# Side-chain replacements in a minibinder against a putative glycosyl hydrolase

The target is a putative glycosyl hydrolase.

Target sequence: MAFQEAVEIVLKHEGGYVNDPKDPGGETNFGISKKAFPDVDIKNLTRSDAIKIYYDHYWKLSKVEILPESLWNIYFDMAVNMGKRRACKILQQACNHKNKEKIEVDGLLGINTANASKFVEAERVRSFRVRYYADLVSRKPTLDKFWFGWYRRALST

Starting binder sequence: NNKTPLELERDRLEKDLADANAAIAETEAEIAASGDSENRPDLRDDRDLDAEPAKQVAFALHETREKMREAARRGQ

Backbone model:
């Protein structure tokens, strides 16, 4: 199932259980945080439980399936990594770079964006994802040490 | 003085965590200065991405501290 391929890519980048008081998200396990999911027993979260959360709260709510299948892995990984609004803006920017007819870059995945996305390559979307990370580290140079990891994550999708 | 490789790695990761938290604080200050974070969801998304390095470093730091505890037990 295509979701299973996408979630395995995401889980490759997520760690196991950690509870560092300096982490603003609180306890985390498989990339699932107590702050985001206060009713979840994070410490005892199994891998299969985490996969259910990724399906119910990220895959379905981000509407990945209304996009062409060629974009599912990269879009899902972006939605998990940077949130669904930023993921959608990156997709919309890539669509506008490819297509003559422009759509609004509003971060809302609807019918106009889904239709425009039929013509855009995953590699073009990936290039705009990389551009966003580059822009971020340029604005916040102390994050430069994390740049290569973000670049490699983008290329793995 | 004569820190082990694991102690040097722990120290580096502690600095990395502090740097990651400072980046989050910068974005939170920008949100506070806007006075309107609910109408700037792009700033909330940026804050979430800024938190990504903190999560990665916290996990690596936990792993390093576990290795240090294990090495100390073996040194007895």
């Amino acid at each position: 199932m295509a979701f299973q391929e996408a979630v395995e890519i995401v889980l490759k980048h997520e760690g196991g259980y950690v509870n560092d008081p300096k982490d603003p998200g609180g306890e985390t396990n498989f990339g699932i945080s107590k702050k985001a999911f206060p009713d979840v027993d994070i410490k005892n979260l199994t891998r299969s439980d985490a996969i259910k959360i990724y399906y119910d709260h990220y895959w379905k709510l981000s509407k990945v399936e209304i996009l062409p299948e060629s974009l599912w892995n990269i879009y899902f990984d972006m939605a998990v990594n940077m949130g669904k609004r930023r993921a959608c803006k990156i997709l919309q920017q890539a669509c506008n770079h490819k297509n003559k007819e422009k759509i609004e870059v509003d971060g809302l995945l609807g019918i106009n964006t889904a239709n425009a996305s039929k013509f855009v390559e995953a590699e073009r979307v990936r290039s705009f994802r990389v551009r966003y990370y580059a822009d971020l580290v340029s604005r916040k140079p102390t994050l430069d040490k994390f740049w290569f990891g973000w670049y490699r994550r983008a290329l793995s999708t | 003085n004569n820190k082990t490789p694991l102690e040097l790695e722990r120290d580096r990761l502690e600095k990395d965590l502090a740097d990651a938290n400072a980046a989050i604080a910068e974005t939170e200050a920008e949100i506070a200065a806007s006075g309107d974070s609910e109408n700037r969801p792009d700033l909330r998304d940026d804050r979430d991405l800024d938190a990504e390095p903190a999560k990665q470093v916290a996990f690596a730091l936990h792993e390093t501290r576990e290795k240090m505890r294990e090495a100390a037990r073996r040194g007895q």

Every structure and binding outcome here comes from prediction, not from measurement.

## The target's Phe146 and the segment around Asn81

V57I, in the binder's second helix, is disfavored by the calculation relative to the starting design. Val57 rests on the target's Phe146, whereas with isoleucine the binder cannot be placed reliably. The site may lack room for a larger side chain.

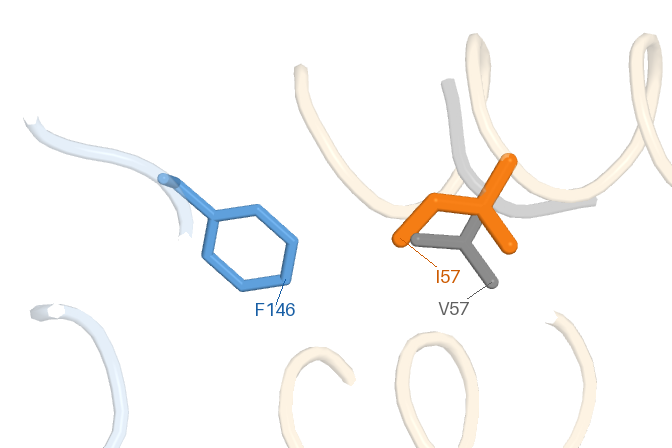
V57I beside the target's Phe146, with the old side chain in gray, the new one in orange and the target in blue. The close-ups each come from a single predicted structure, whose polar contacts are dashed; only those that persist from model to model count as bonds in the text.

P53L, one turn earlier, also has a negative predicted effect. Pro53 lies against the target's Phe146 and Trp150. The leucine design yields no trustworthy complex, so contacts cannot explain the result.

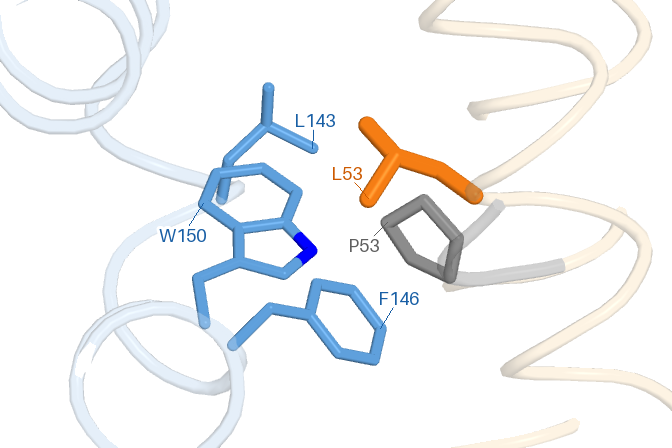
P53L near the target's Leu143, Phe146 and Trp150.

D48Y, in the same helix, is strongly favored by the calculation. Asp48 has no lasting partner, but tyrosine lies along the target's Asn81, Met82 and Gly83 and hydrogen-bonds to the backbone of Val80. The ring probably helps by covering this surface while its hydroxyl anchors it. Binder Glu26 and Glu30 also gain salt bridges to the target's Lys140. This becomes the best design so far.

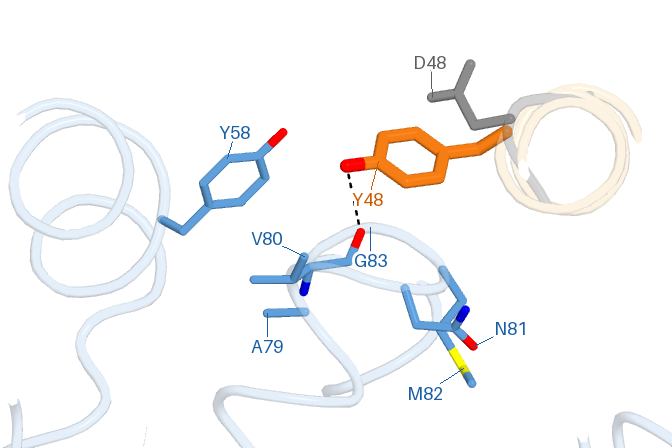
D48Y with the target's Val80, Asn81, Met82 and Gly83.

Added to that design, P53K has a large negative predicted effect. Proline's packing on the target's Phe146 and Trp150 is lost, the lysine finds no stable contact, and the binder docks differently. Pro53 stays.

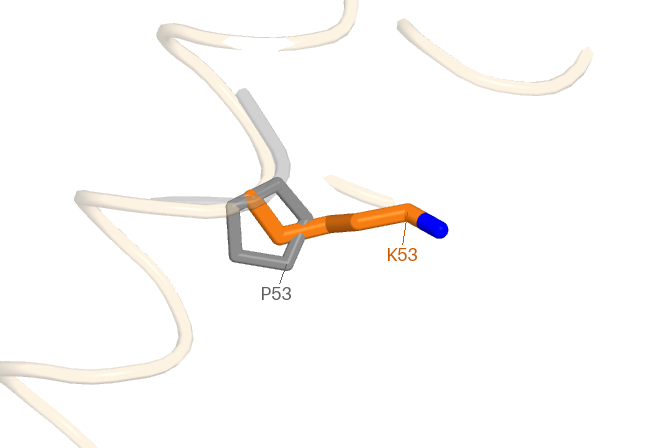
P53K, with the old binder superimposed on the new pose.

## The target's loop around Asp23 and the binder's first helix

A54R, in the second helix, is strongly disfavored. Ala54 only grazes the target's Asp23 and Pro24, while arginine presses against both and forms a salt bridge with Asp23. Elsewhere, binder Glu26, Glu30 and Asp42 lose salt bridges, though Asp50 gains one. Accommodating the long side chain may cost more across the interface than the local charge pair returns.

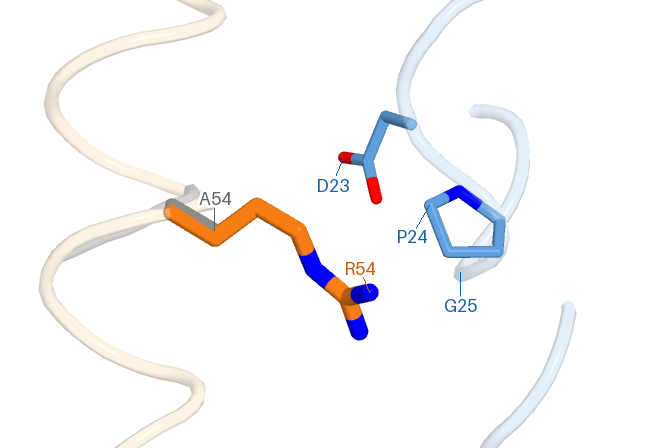
A54R beside the target's Asp23, Pro24 and Gly25.

For the neighboring K55N, the predicted effect is negative. Lys55 pairs with the target's Glu14 and leans on Thr28 and Gly31, but asparagine merely brushes the target's Asp23. A short, neutral side chain seems to lack the reach and charge that this spot rewards.

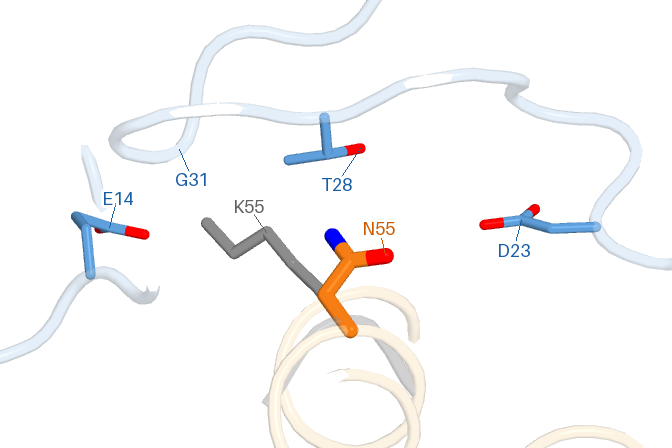
K55N with the target's Glu14, Asp23, Thr28 and Gly31.

A20R, in the first helix, is heavily disfavored by the calculation. Ala20 fits against the target's Phe146. With arginine, the binder adopts another position, where the new side chain pairs with the target's Glu104. A long, charged residue probably cannot fit where the methyl group sat.

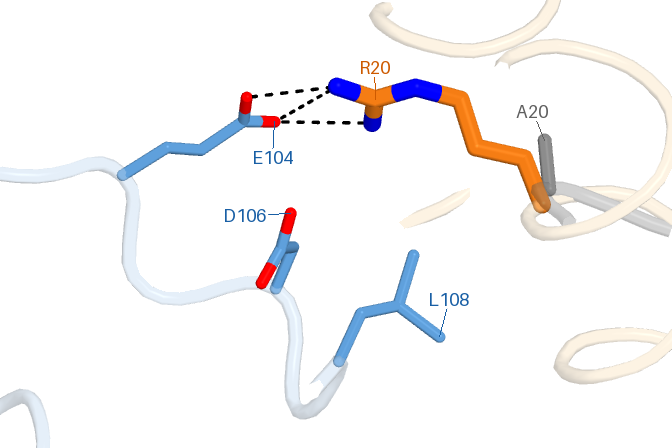
A20R near the target's Glu104, Asp106 and Leu108, with the old binder superimposed on the new pose.

## From the target's Trp150 to Lys140

L49V, in the second helix, has a neutral predicted effect. Both side chains nestle among the target's Tyr132, Tyr133, Leu136 and Trp150, with valine touching Met82 in place of Asn81. This hydrophobic pocket appears to accept either aliphatic residue, and leucine is retained.

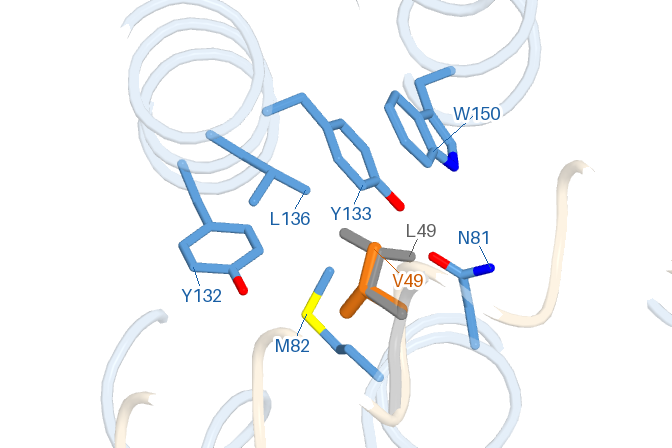
L49V among the target's Tyr132, Tyr133, Leu136 and Trp150.

E52N, one turn along, is strongly disfavored. Glu52 hydrogen-bonds to the target's Asn81 and Trp150 and forms a salt bridge with Arg153. Asparagine reaches only Asn81, and the binder's Glu26 and Glu30 lose their bridges to the target's Lys140. The shorter reach, the missing charge or these distant losses could be responsible.

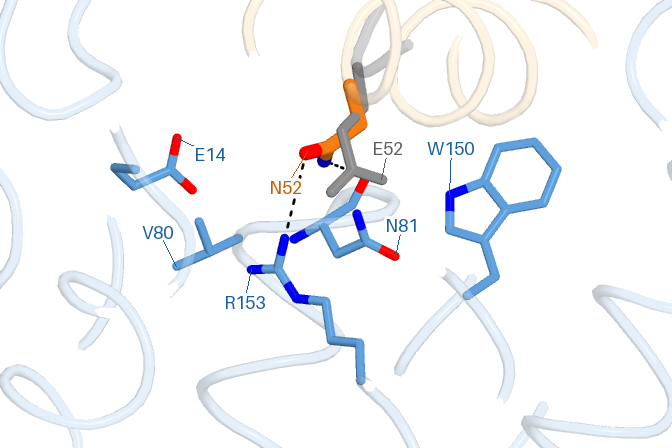
E52N with the target's Asn81, Trp150 and Arg153.

D50I, also in the second helix, has a positive predicted effect. Asp50 sits at the fringe of the target's Leu136, Lys140 and Leu143, whereas isoleucine settles against Leu143. A nonpolar side chain plausibly suits these leucines better than a carboxylate, which is costly to shield from water. The best design so far now carries D48Y and D50I.

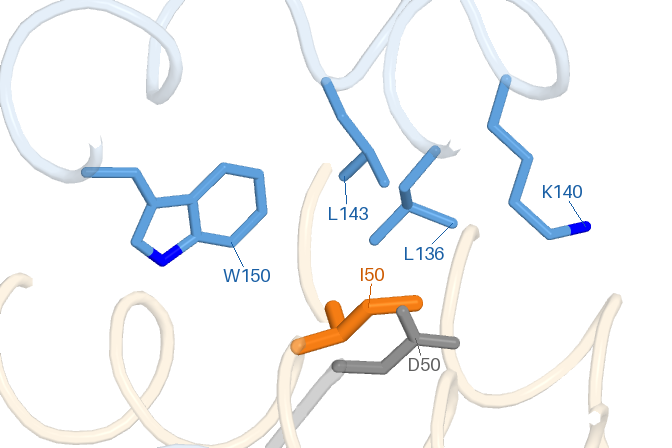
D50I near the target's Leu136, Lys140 and Leu143.

T27S, in the first helix, leaves the prediction essentially unchanged and is not kept. In this design Thr27 hardly reaches the target's Lys140, and serine has no consistent contact, so there is apparently little to lose.

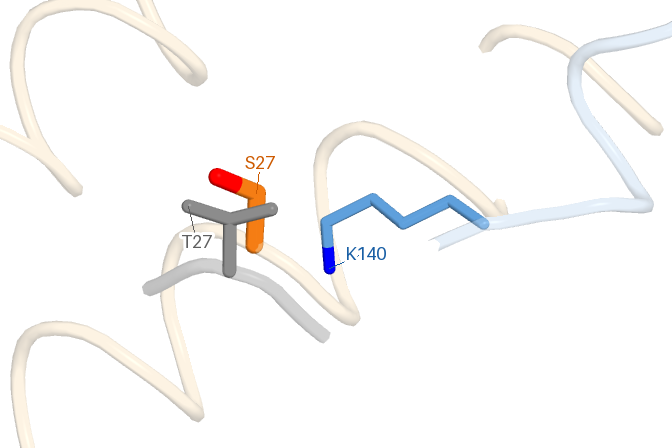
T27S near the target's Lys140.

E30I, a turn further on, is neither favored nor disfavored. Glu30 forms a salt bridge with the target's Lys140, and isoleucine offers no contact in return. The bridge may be dispensable because binder Glu26 pairs with the same lysine. Glu30 remains.

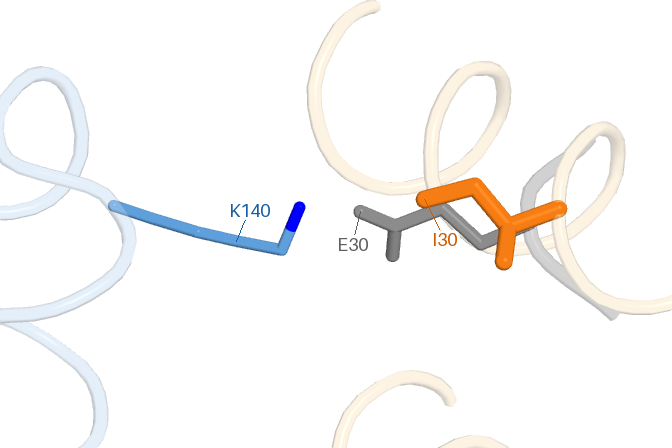
E30I near the target's Lys140.

## The target's aromatic surface and flanking residues

P53K, now made in the design containing Ile50, is favored by the calculation. Like proline, the lysine lies on the target's Phe146 and Trp150, presumably through its hydrocarbon stem. Binder Leu17 and Ile24 gain contacts with the target's Lys22 and Pro24, although binder Glu52 loses its hydrogen bonds and approaches the like-charged Glu14 of the target.

The same replacement is strongly disfavored when the binder has Asp50, and nothing else differs between the two sequences. Ile50 may hold the helix in a position that lysine can exploit. Lys53 joins Tyr48 and Ile50 in the best design so far.

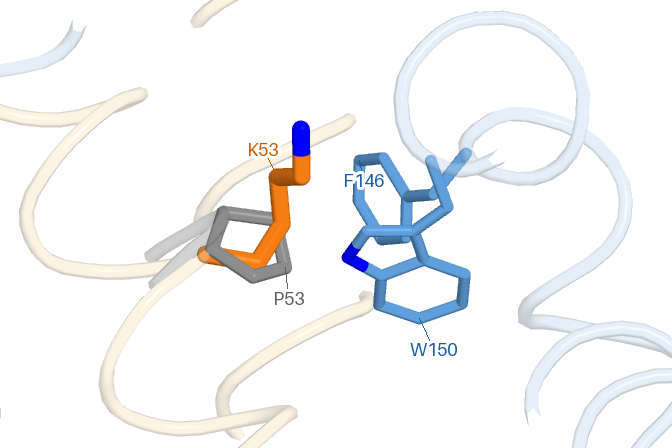
P53K against the target's Phe146 and Trp150.

With L49Y, the predicted effect is negative. Tyrosine keeps leucine's pocket contacts and adds packing on the target's Met82 and a hydrogen bond to Trp150. However, the backbone of binder Asp46 loses its hydrogen bond to the target's Tyr132, and binder Arg47 nears the target's Lys35. Since valine is tolerated, the ring may be too bulky or polar for this pocket.

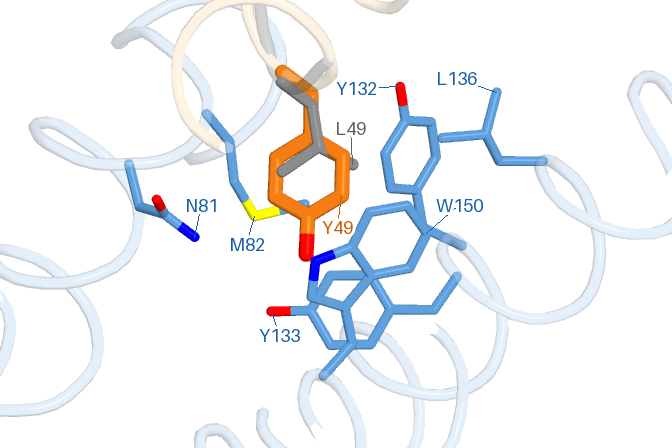
L49Y among the target's Met82, Tyr132, Tyr133, Leu136 and Trp150.

A58Y, further along the second helix, is neutral in the calculation. Ala58 touches the target's Asp23, while tyrosine spreads over the surrounding loop and hydrogen-bonds to the backbone of Asp20 and Gly26. Meanwhile, binder Leu17, Asn21 and Ile24 lose their hold on that loop, which may cancel the gain. Alanine stays.

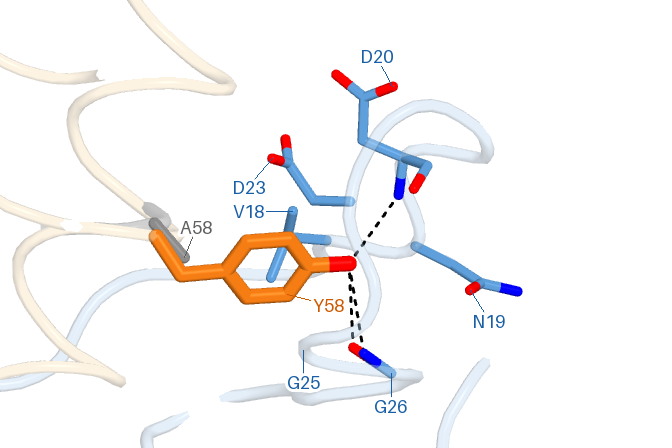
A58Y beside the target's Val18, Asp20, Asp23 and Gly26.

D19E, in the first helix, makes no appreciable predicted difference and is not carried forward. Either acid forms a salt bridge with the target's Lys145, suggesting that this pairing tolerates a change in length.

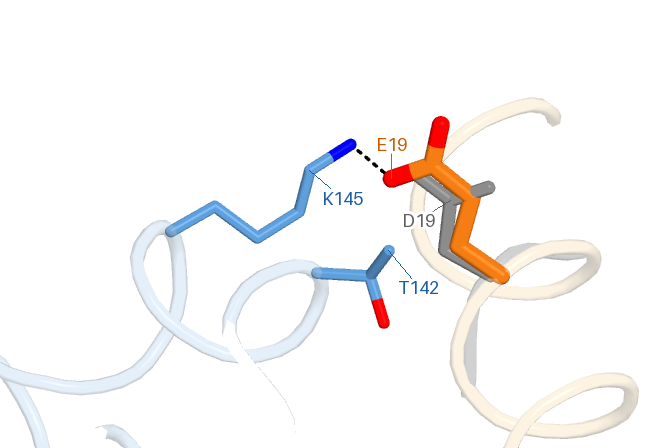
D19E with the target's Thr142 and Lys145.

For F59W, in the second helix, the predicted effect is neutral. Phe59 covers the target's Gly15, Gly16 and Val18, and tryptophan extends to Tyr17 as well. Either flat ring seems adequate for this glycine-rich surface, and phenylalanine is kept.

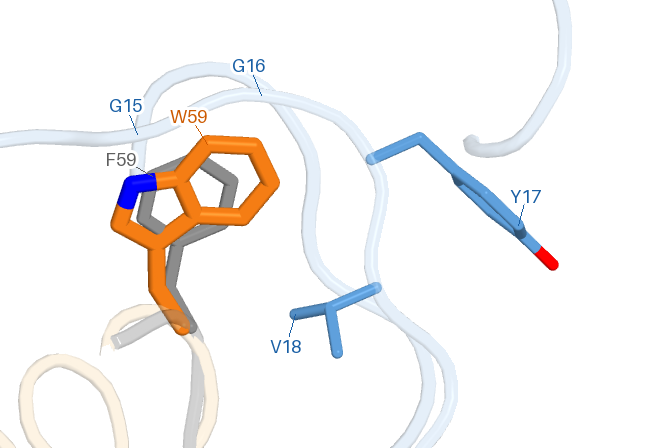
F59W over the target's Gly15, Gly16, Tyr17 and Val18.

K53V comes out about level with the best design so far. Valine meets the target's Phe146 and Trp150 as lysine does, which suggests that the positive charge is not essential. Lys53 is retained.

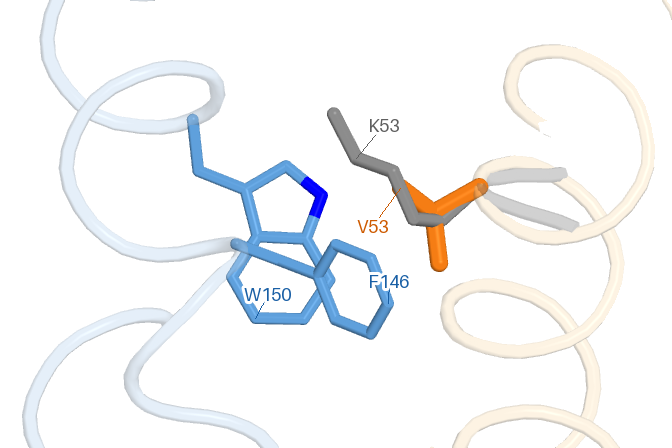
K53V against the target's Phe146 and Trp150.

## The whole interface

The best design overall carries D48Y, D50I and P53K. The calculation strongly favors it over the start and models its interface with confidence.

Final binder sequence: NNKTPLELERDRLEKDLADANAAIAETEAEIAASGDSENRPDLRDDRYLIAEKAKQVAFALHETREKMREAARRGQ

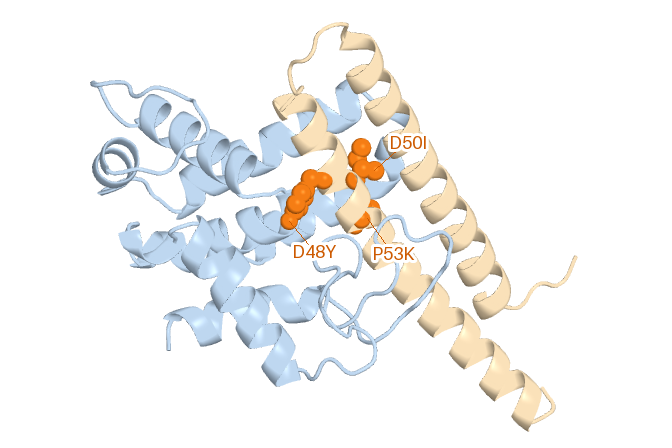
The final complex, with the target in pale blue, the binder in pale orange and the side chains from D48Y, D50I and P53K as orange spheres.

The predictions favor a binder whose second helix supplies a largely nonpolar core: tyrosine at 48 against the target's Val80 to Gly83, leucine or valine at 49 in the pocket lined by the target's Tyr132 and Trp150, and isoleucine at 50 on the target's Leu143. With Ile50 present, lysine or valine at 53 suits the target's Phe146 and Trp150. Around this core, the predictions favor keeping binder Ala20, Ala54 and Val57 compact, and keeping Glu52 and Lys55 rather than asparagine. Binder positions 19, 27, 30, 58 and 59 tolerate the replacements tried.

The calculation argues against arginine at binder positions 20 and 54, tyrosine at 49, isoleucine at 57, and leucine or lysine at 53 while Asp50 remains. Added contacts alone do not ensure better predicted binding, so each replacement is best judged by what happens across the whole interface.